Client: My target is a DUF7674 domain-containing protein from a Gammaproteobacteria bacterium. The site mixes acidic side chains with aromatic rings, so how does a binder cover the greasy parts without stranding a charge away from water?

The target sequence: MTLLELYNTCRKRFPELVHKVDEEHKRLWGSVGEEFAYSWFETLAHTLNHEMNHGVDPVELAGLFEYLEETYLTGDEEVKNCIDVGFTESLFWQVPPTKAARYWLLLPNTLKDLYIDFHDTKPA

The starting minibinder, 63 residues: RNKKIKRLLKMLSEFMGPEDLKELEEILEEKTKNMSDEDFLEYYMAVKSIIMKFVAKLAKEKQ

The two are predicted to dock like this:
């Protein structure tokens, strides 16, 4: 799986979430497109952090987390790097531990390992 | 913090030579040496966002 394929497939599978992320990316950077895939996945993490801070049901995020784990495991090195450095590294940024705990419980083990490898701790 | 600075440099390594990377590393270390750990993480996250955007643009232009 290539980065372009990841970008396109994600948009088909999670259209409502992608719309939110696109609007935030446009607000921050002035545009969206496949050429900004790395920053788009970082913006995805920030969008989810915002949803967590506003109390979204963790079950609503589980499908996306499972999709990203599957994509990490099957993707090329560019895809793996995008998910590790762009998305997972930024996940839970400025989310209080008391809120993060609910979402961490549903985070797949592959993504948990990436997070802990970089941050040396859990978010909660 | 050395781990995070090295990660930023690695993102740029395809586009910068080793002497330029060494100079940048020294600048980042000096810029951040008096920051608290919390301020440094905030700095890192901001710089990473900018680098990732530029890396994507540069990679597309090289193709």
């Amino acid at each position: 799986m290539t980065l372009l394929e990841l970008y396109n497939t994600c948009r088909k599978r999670f259209p409502e979430l992608v719309h939110k992320v696109d609007e935030e990316h446009k607000r921050l950077w002035g545009s969206v497109g496949e050429e900004f895939a790395y920053s788009w996945f970082e913006t995805l993490a920030h969008t989810l952090n915002h949803e967590m801070n506003h109390g979204v049901d963790p079950v609503e995020l589980a499908g996306l987390f499972e999709y990203l784990e599957e994509t990490y495991l099957t993707g090329d090195e560019e895809v793996k790097n995008c998910i590790d450095v762009g998305f997972t590294e930024s996940l839970f940024w400025q989310v209080p531990p008391t809120k993060a705990a609910r979402y961490w419980l549903l985070l797949p083990n592959t993504l948990k390992d990436l997070y802990i490898d970089f941050h040396d701790t859990k978010p909660a | 913090r050395n781990k995070k600075i090295k990660r930023l440099l690695k993102m740029l390594s395809e586009f910068m030579g080793p002497e330029d990377l060494k100079e940048l590393e020294e600048i980042l270390e000096e810029k951040t040496k008096n920051m608290s750990d919390e301020d440094f993480l905030e700095y890192y996250m901001a710089v990473k966002s900018i680098i990732m955007k530029f890396v994507a643009k540069l990679a597309k232009e090289k193709q």

Consultant: We can take that candidate by candidate, comparing each with the parent sequence, meaning the best design so far. Every structure and outcome here is computed, and none is measured. Residues are the binder's unless I assign them to the target.

Client: What does p.Tyr44Phe with p.Lys48Phe do to affinity?

Consultant: Lowers it, in the prediction. Helix 3 loses a hydroxyl and a positive charge, both plausible partners for an acidic surface. Neither this candidate nor the start is placed reliably on the target, so no contact explains the drop. The start remains the parent sequence.

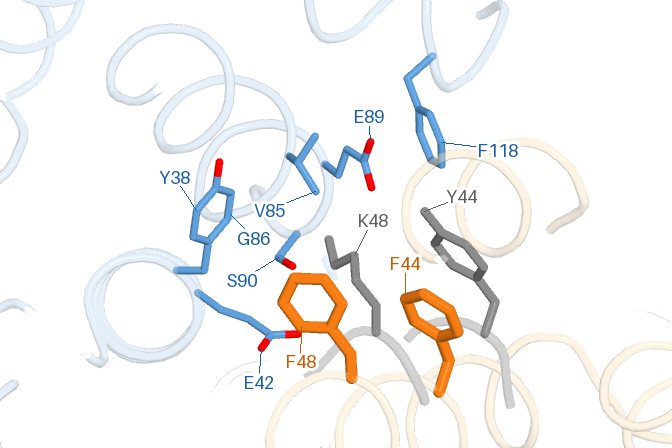
Binder edits p.Tyr44Phe and p.Lys48Phe, with old side chains gray, new ones orange, and target residues including Val85, Glu89 and Phe118 blue. Here and below, any dashes link polar atoms that lie close in one sampled model; the text follows the consensus of the predictions, so the two can differ.

Client: What's the verdict on p.Met11Leu with p.Met52Leu?

Consultant: Favourable: predicted binding improves, and a credible pose appears. Leu11 in helix 1 rests against target Val85, while Leu52 in helix 3 nestles against target Tyr38, Ser39 and Glu42. Leucine is less flexible than methionine and may cost less to hold still. Either edit could be responsible, and both carry forward.

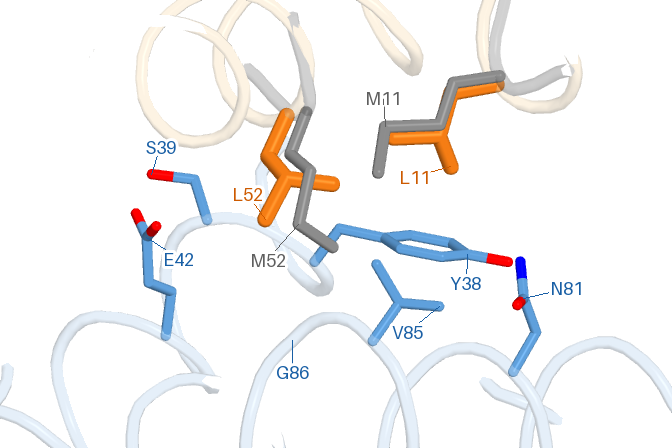
Binder edits p.Met11Leu and p.Met52Leu with target Tyr38, Ser39, Glu42 and Val85.

Client: I'd welcome your opinion on whether p.Arg7Ser with p.Ala56Pro pushes affinity up or down.

Consultant: Neither direction, as modelled. Ser7 keeps the arginine's contact with target Phe118 but loses its salt bridges to target Asp84 and Glu89. Pro56 meets target Tyr38, where alanine only grazes target Glu35 and Phe36. Other contacts shift too, so gains may offset losses. The parent sequence stands.

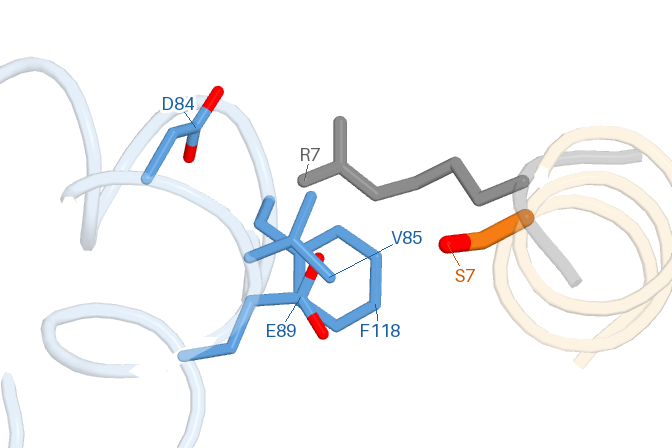
Binder edit p.Arg7Ser with target Asp84, Glu89 and Phe118.

Client: Is p.Tyr44Asp with p.Met45Thr likely to make the binder stickier?

Consultant: No, it is predicted to be less sticky. In the parent sequence, Tyr44 hydrogen-bonds to target Glu89 and lies against target Phe118, while Met45 covers target Trp93. The candidate has no dependable pose. Shorter side chains probably cover those rings poorly, and aspartate would bring one acid near another.

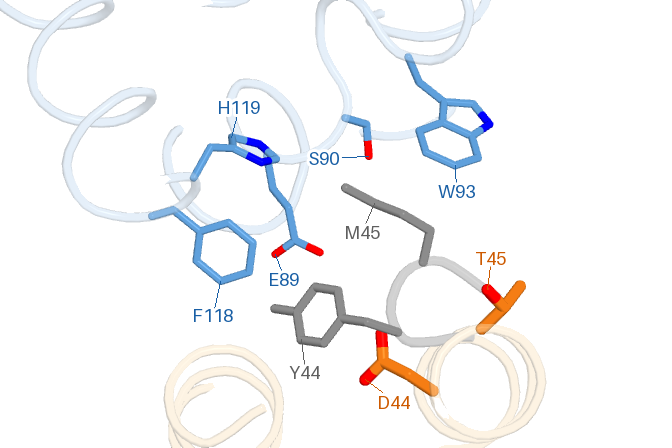
Binder edits p.Tyr44Asp and p.Met45Thr with target Glu89, Trp93 and Phe118.

Client: How does p.Leu41Phe with p.Lys48His affect affinity?

Consultant: It lowers predicted affinity and leaves the placement uncertain. Leu41 ordinarily touches target Trp93, Phe118 and His119. Lys48 forms a salt bridge with target Glu89 and hydrogen-bonds to the target's Ser90 and Val85 backbone. Histidine, shorter and mostly uncharged, seems unlikely to manage all that, though the bulkier Phe41 may contribute.

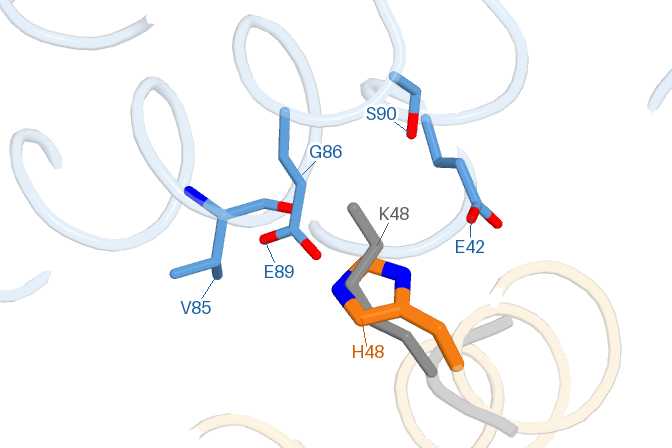
Binder edit p.Lys48His with target Val85, Glu89 and Ser90.

Client: And the verdict on p.Leu41Tyr with p.Lys48Gln?

Consultant: Unfavourable, with much weaker predicted binding and no trustworthy pose. Glutamine can hydrogen-bond but cannot replace lysine's charge beside target Glu89. Tyrosine may also crowd the target rings that Leu41 fits against.

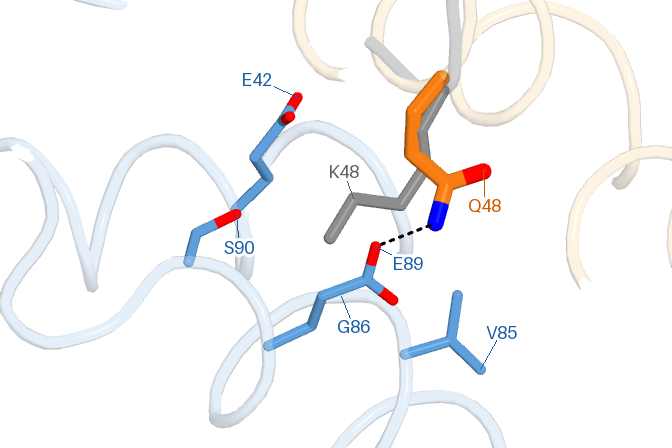
Binder edit p.Lys48Gln with target Val85, Glu89 and Ser90.

Client: Does p.Lys48Arg with p.Leu52Val push affinity up or down?

Consultant: Far down, by prediction, and the pose is unresolved. Arginine keeps the charge, but its broad tip may not fit where lysine's compact amine does. Valine may fall short of target Tyr38, Ser39 and Glu42, which leucine reaches. The effects can't be separated.

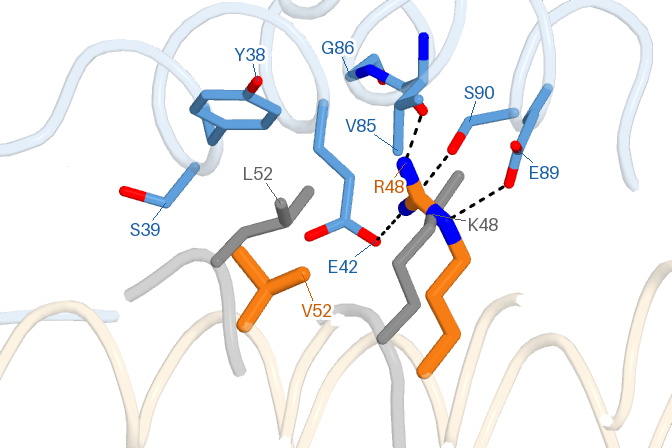
Binder edits p.Lys48Arg and p.Leu52Val with target Tyr38, Glu42 and Glu89.

Client: Would p.Leu41Ala with p.Lys48Gln make it stickier?

Consultant: No, expect it to be less sticky, again without a reliable pose. Alanine offers the target's rings little surface, and the charge at 48 is missing. The drop is smaller than with Tyr41 and the same glutamine, suggesting that in this setting a small residue at 41 does less harm than a large polar ring.

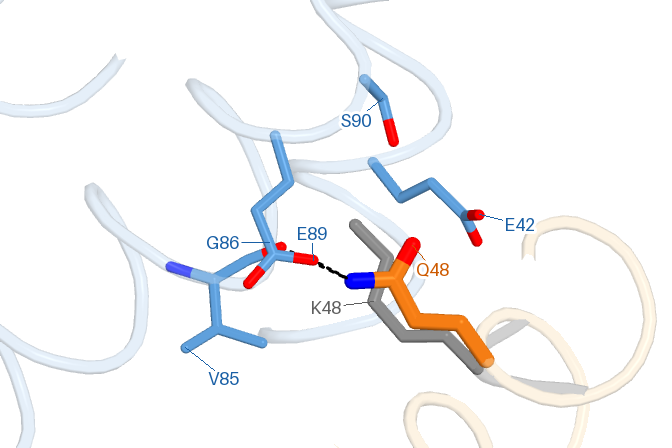
Binder edit p.Lys48Gln with target Glu42, Val85, Glu89 and Ser90.

Client: What do p.Lys57Tyr and p.Lys60Arg do to affinity?

Consultant: Nothing meaningful; computed affinity holds steady. The lysines only skim the target. Both replacements lean on target Phe36, with Tyr57 hydrogen-bonding to the target's Trp29 backbone and Arg60 pairing with target Glu35. These bonds may merely replace bonds to water. Neither edit is kept.

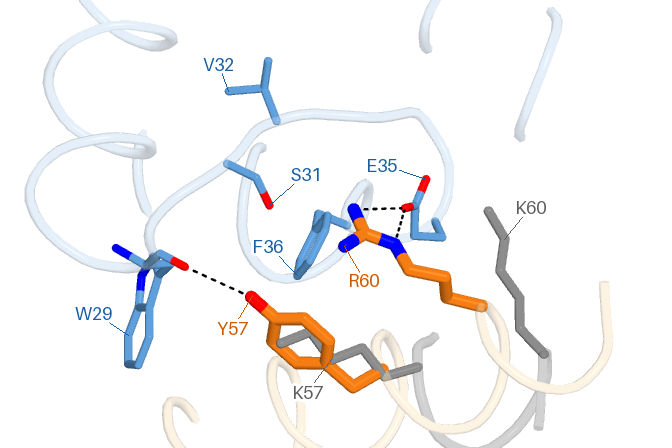
Binder edits p.Lys57Tyr and p.Lys60Arg, the old binder overlaid on the new pose, with target Trp29, Glu35 and Phe36.

Client: What's your verdict on p.Tyr44Glu with p.Met45Tyr?

Consultant: Unfavourable: modelled binding is far weaker, and no pose is convincing. As with aspartate, an acid replaces the ring that contacts target Glu89 and Phe118, so repulsion is plausible. Rigid Tyr45 may also suit target Trp93 less well than pliable methionine.

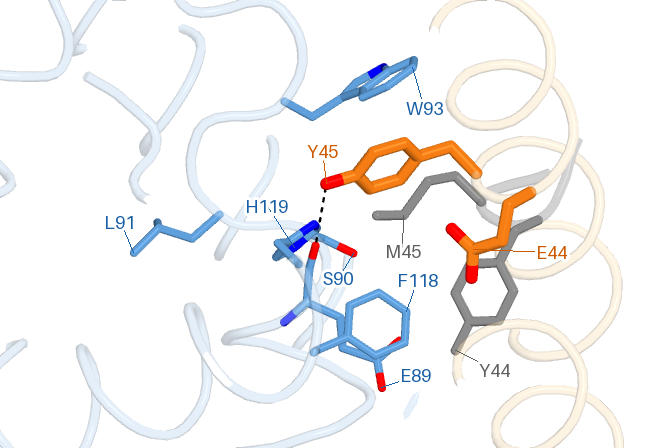
Binder edits p.Tyr44Glu and p.Met45Tyr with target Glu89, Trp93 and Phe118.

Client: Which way do p.Lys53Phe and p.Ala59Arg push affinity?

Consultant: Up, in the prediction. Lys53 already lies against target Trp29 and Phe36; phenylalanine keeps both and adds target His25, placing a ring among rings. Arg59 makes a salt bridge to target Glu78, where alanine has no lasting contact. Either could help, and both join the parent sequence.

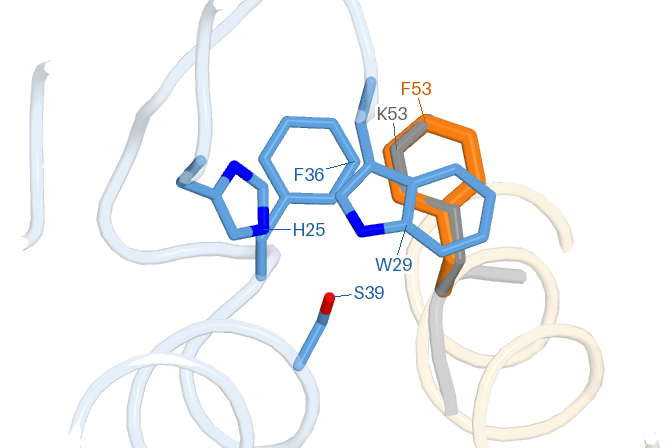
Binder edit p.Lys53Phe with target His25, Trp29 and Phe36.

Client: Are p.Arg1Met and p.Lys57Leu likely to make it stickier?

Consultant: Yes, it is predicted to be much stickier, and both are kept. Position 1, in a loop, makes no steady contact either way, and position 57 touches target Phe36 before and after. Leucine may be a better nonpolar neighbour for that ring, but the contacts don't explain so large a gain.

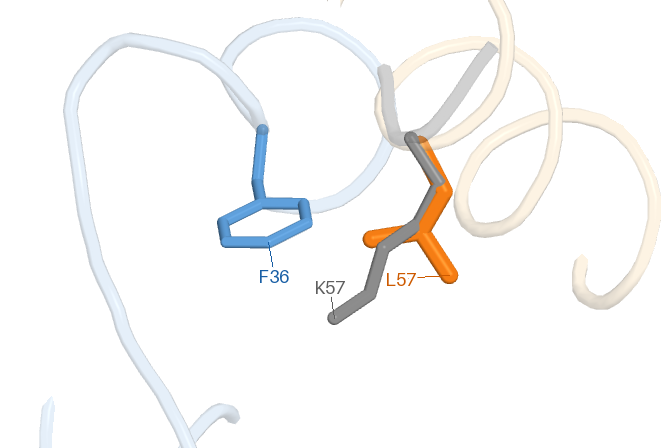
Binder edit p.Lys57Leu with target Phe36.

Client: What happens to affinity with p.Arg7Leu and p.Met45Phe?

Consultant: Predicted affinity falls. Leu7 retains target Phe118 but loses the salt bridges. Phe45 keeps target Ser90 and Trp93 and adds target Glu89, while Leu41 loses target Phe118 and His119. The earlier Ser7 candidate tolerates losing those bridges, so I suspect the new ring disturbs nearby packing.

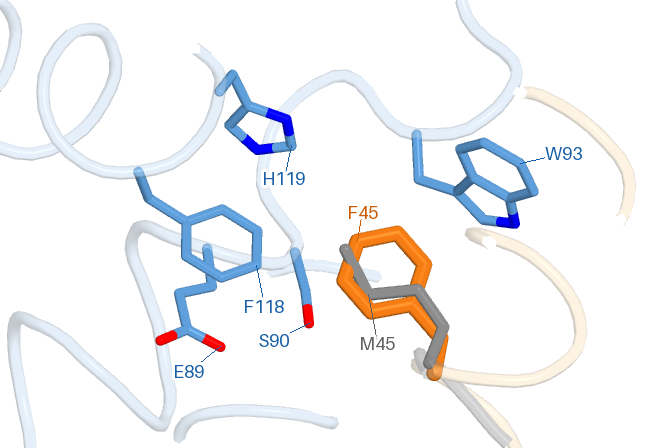
Binder edit p.Met45Phe with target Glu89, Ser90 and Trp93.

Client: Your verdict on p.Leu52Met with p.Phe53Leu?

Consultant: Unfavourable, with weaker computed binding. Met52 holds target Tyr38 and Glu42 but loses target Ser39. Leu53 holds target Trp29 and Phe36 but loses target His25, and Met45 slips off target Ser90. Both replacements are hydrophobic, so shape apparently matters as well.

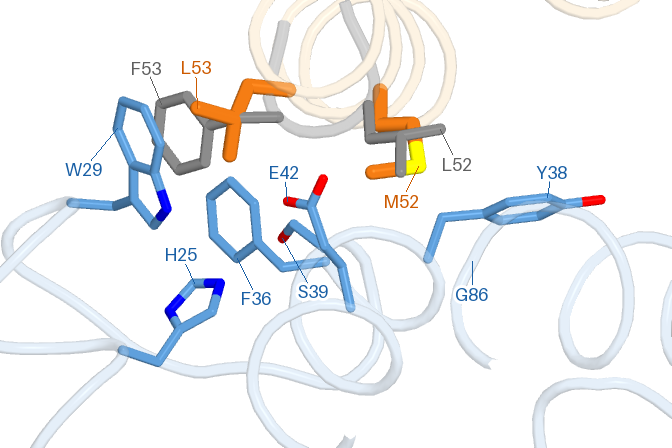
Binder edits p.Leu52Met and p.Phe53Leu with target His25, Trp29, Tyr38 and Ser39.

Client: In your opinion, do p.Lys31Glu and p.Ala56Gly move affinity up or down?

Consultant: Up, as modelled, and both carry forward. Position 31 in helix 2 has no persistent target contact in either form. Ala56 rests on target Phe36, whereas glycine only brushes target Glu35 and Phe36. Lys60 trades its salt bridge with target Glu35 for packing, and Glu14 comes near the like-charged target Glu78. These contacts leave the gain unexplained.

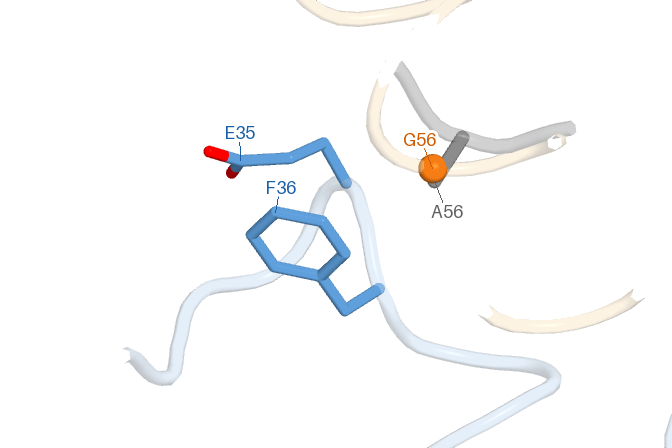
Binder edit p.Ala56Gly with target Glu35 and Phe36.

Client: Should p.Arg7Ser with p.Ser49Arg make the binder stickier?

Consultant: No, the prediction is less sticky. Arg49 swaps serine's hydrogen bond to target Glu42 for a salt bridge and reaches target His46. However, Ser7 gives up target Asp84, Glu89 and Phe118 for a glancing touch on target Val85, which Leu11 no longer contacts. Helix 1 may be loosening, or arginine may be too large at 49.

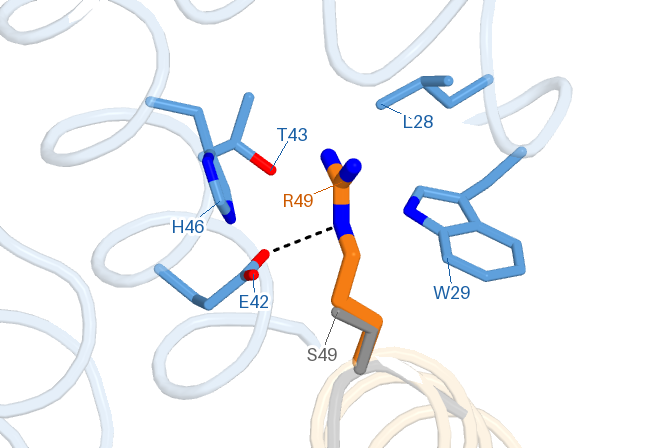
Binder edit p.Ser49Arg with target Glu42 and His46.

Client: What does p.Leu52Ile with p.Gly56Lys do to affinity?

Consultant: Lowers it sharply, in the prediction. Of leucine's partners, Ile52 keeps only target Tyr38. Lys56 presses on target Glu35 and Phe36, while Phe53 loses target His25 and Leu57 loses target Phe36. Branching near the backbone at 52, or length at 56, may unseat this end of the helix, despite new polar contacts from Lys3.

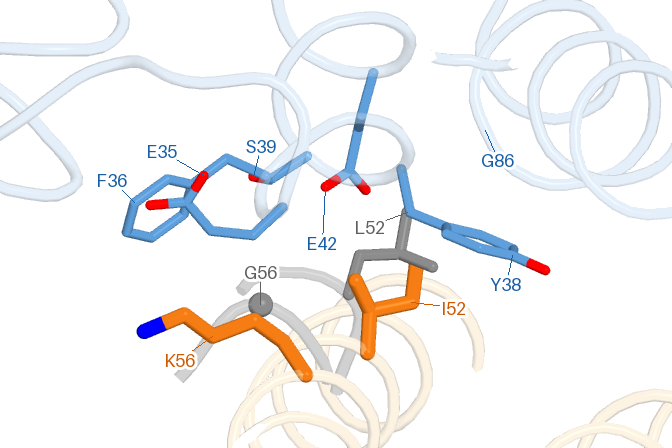
Binder edits p.Leu52Ile and p.Gly56Lys with target Glu35, Phe36 and Tyr38.

Client: What's the verdict on p.Met45Trp with p.Ser49Tyr?

Consultant: Unfavourable, with far weaker binding expected. Trp45 still touches target Trp93 and hydrogen-bonds to target Glu89, but leaves target Ser90. Tyr49 meets target Trp29 instead of bonding to target Glu42. Although Arg7 gains contacts, Leu41 and binder Glu42 lose target Trp93, and Lys48 loses its bond to target Ser90. The added bulk probably displaces these neighbours.

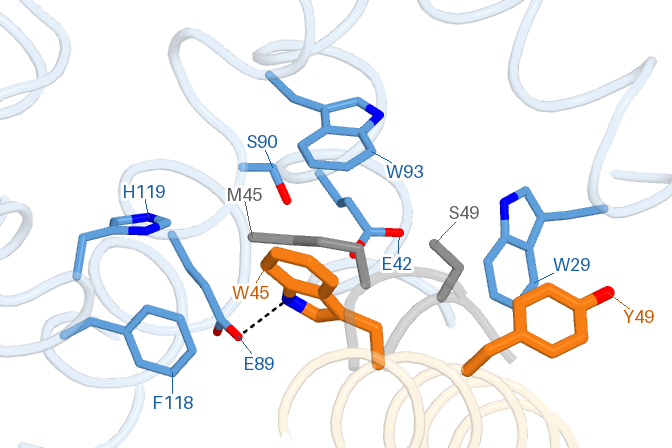
Binder edits p.Met45Trp and p.Ser49Tyr with target Trp29, Glu42, Glu89 and Trp93.

Client: Which design comes out best overall?

Consultant: The one carrying p.Arg1Met, p.Met11Leu, p.Lys31Glu, p.Met52Leu, p.Lys53Phe, p.Ala56Gly, p.Lys57Leu and p.Ala59Arg. It is predicted to bind far better than the start, with a confidently modelled interface.

Its sequence: MNKKIKRLLKLLSEFMGPEDLKELEEILEEETKNMSDEDFLEYYMAVKSIILFFVGLLRKEKQ

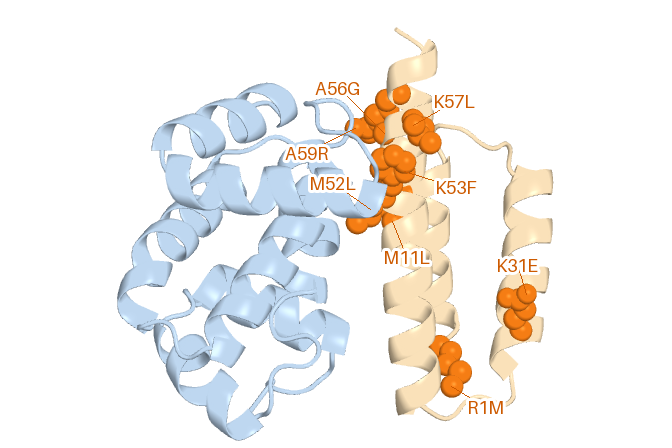
The whole final complex, with the target pale blue, the binder pale orange, and side chains that differ from the start as orange spheres.

Client: So what does this target want from a binder?

Consultant: The predictions favor an interface carried by helix 3. At its polar centre, Tyr44 and Lys48 engage target Glu89, and small Ser49 bonds to target Glu42. On one side, aliphatic Leu41 and Met45 cover target Trp93. On the other, Leu52 fits against target Tyr38, aromatic Phe53 joins target His25, Trp29 and Phe36, and nonpolar Leu57 also meets target Phe36. Helix 1 supplies Leu11 for target Val85 and Tyr38. Arg7 and Arg59 pair with target acids, though Arg7's bridges appear dispensable in one candidate.

The predictions argue against acids at 44, rings at 41 or 45, bulk at 49, lysine at 56, and replacing Lys48 or Leu52. Because the edits come in pairs, these preferences are inferences. Judge a new contact alongside what its neighbours lose, since an added bond alone does not ensure better predicted binding.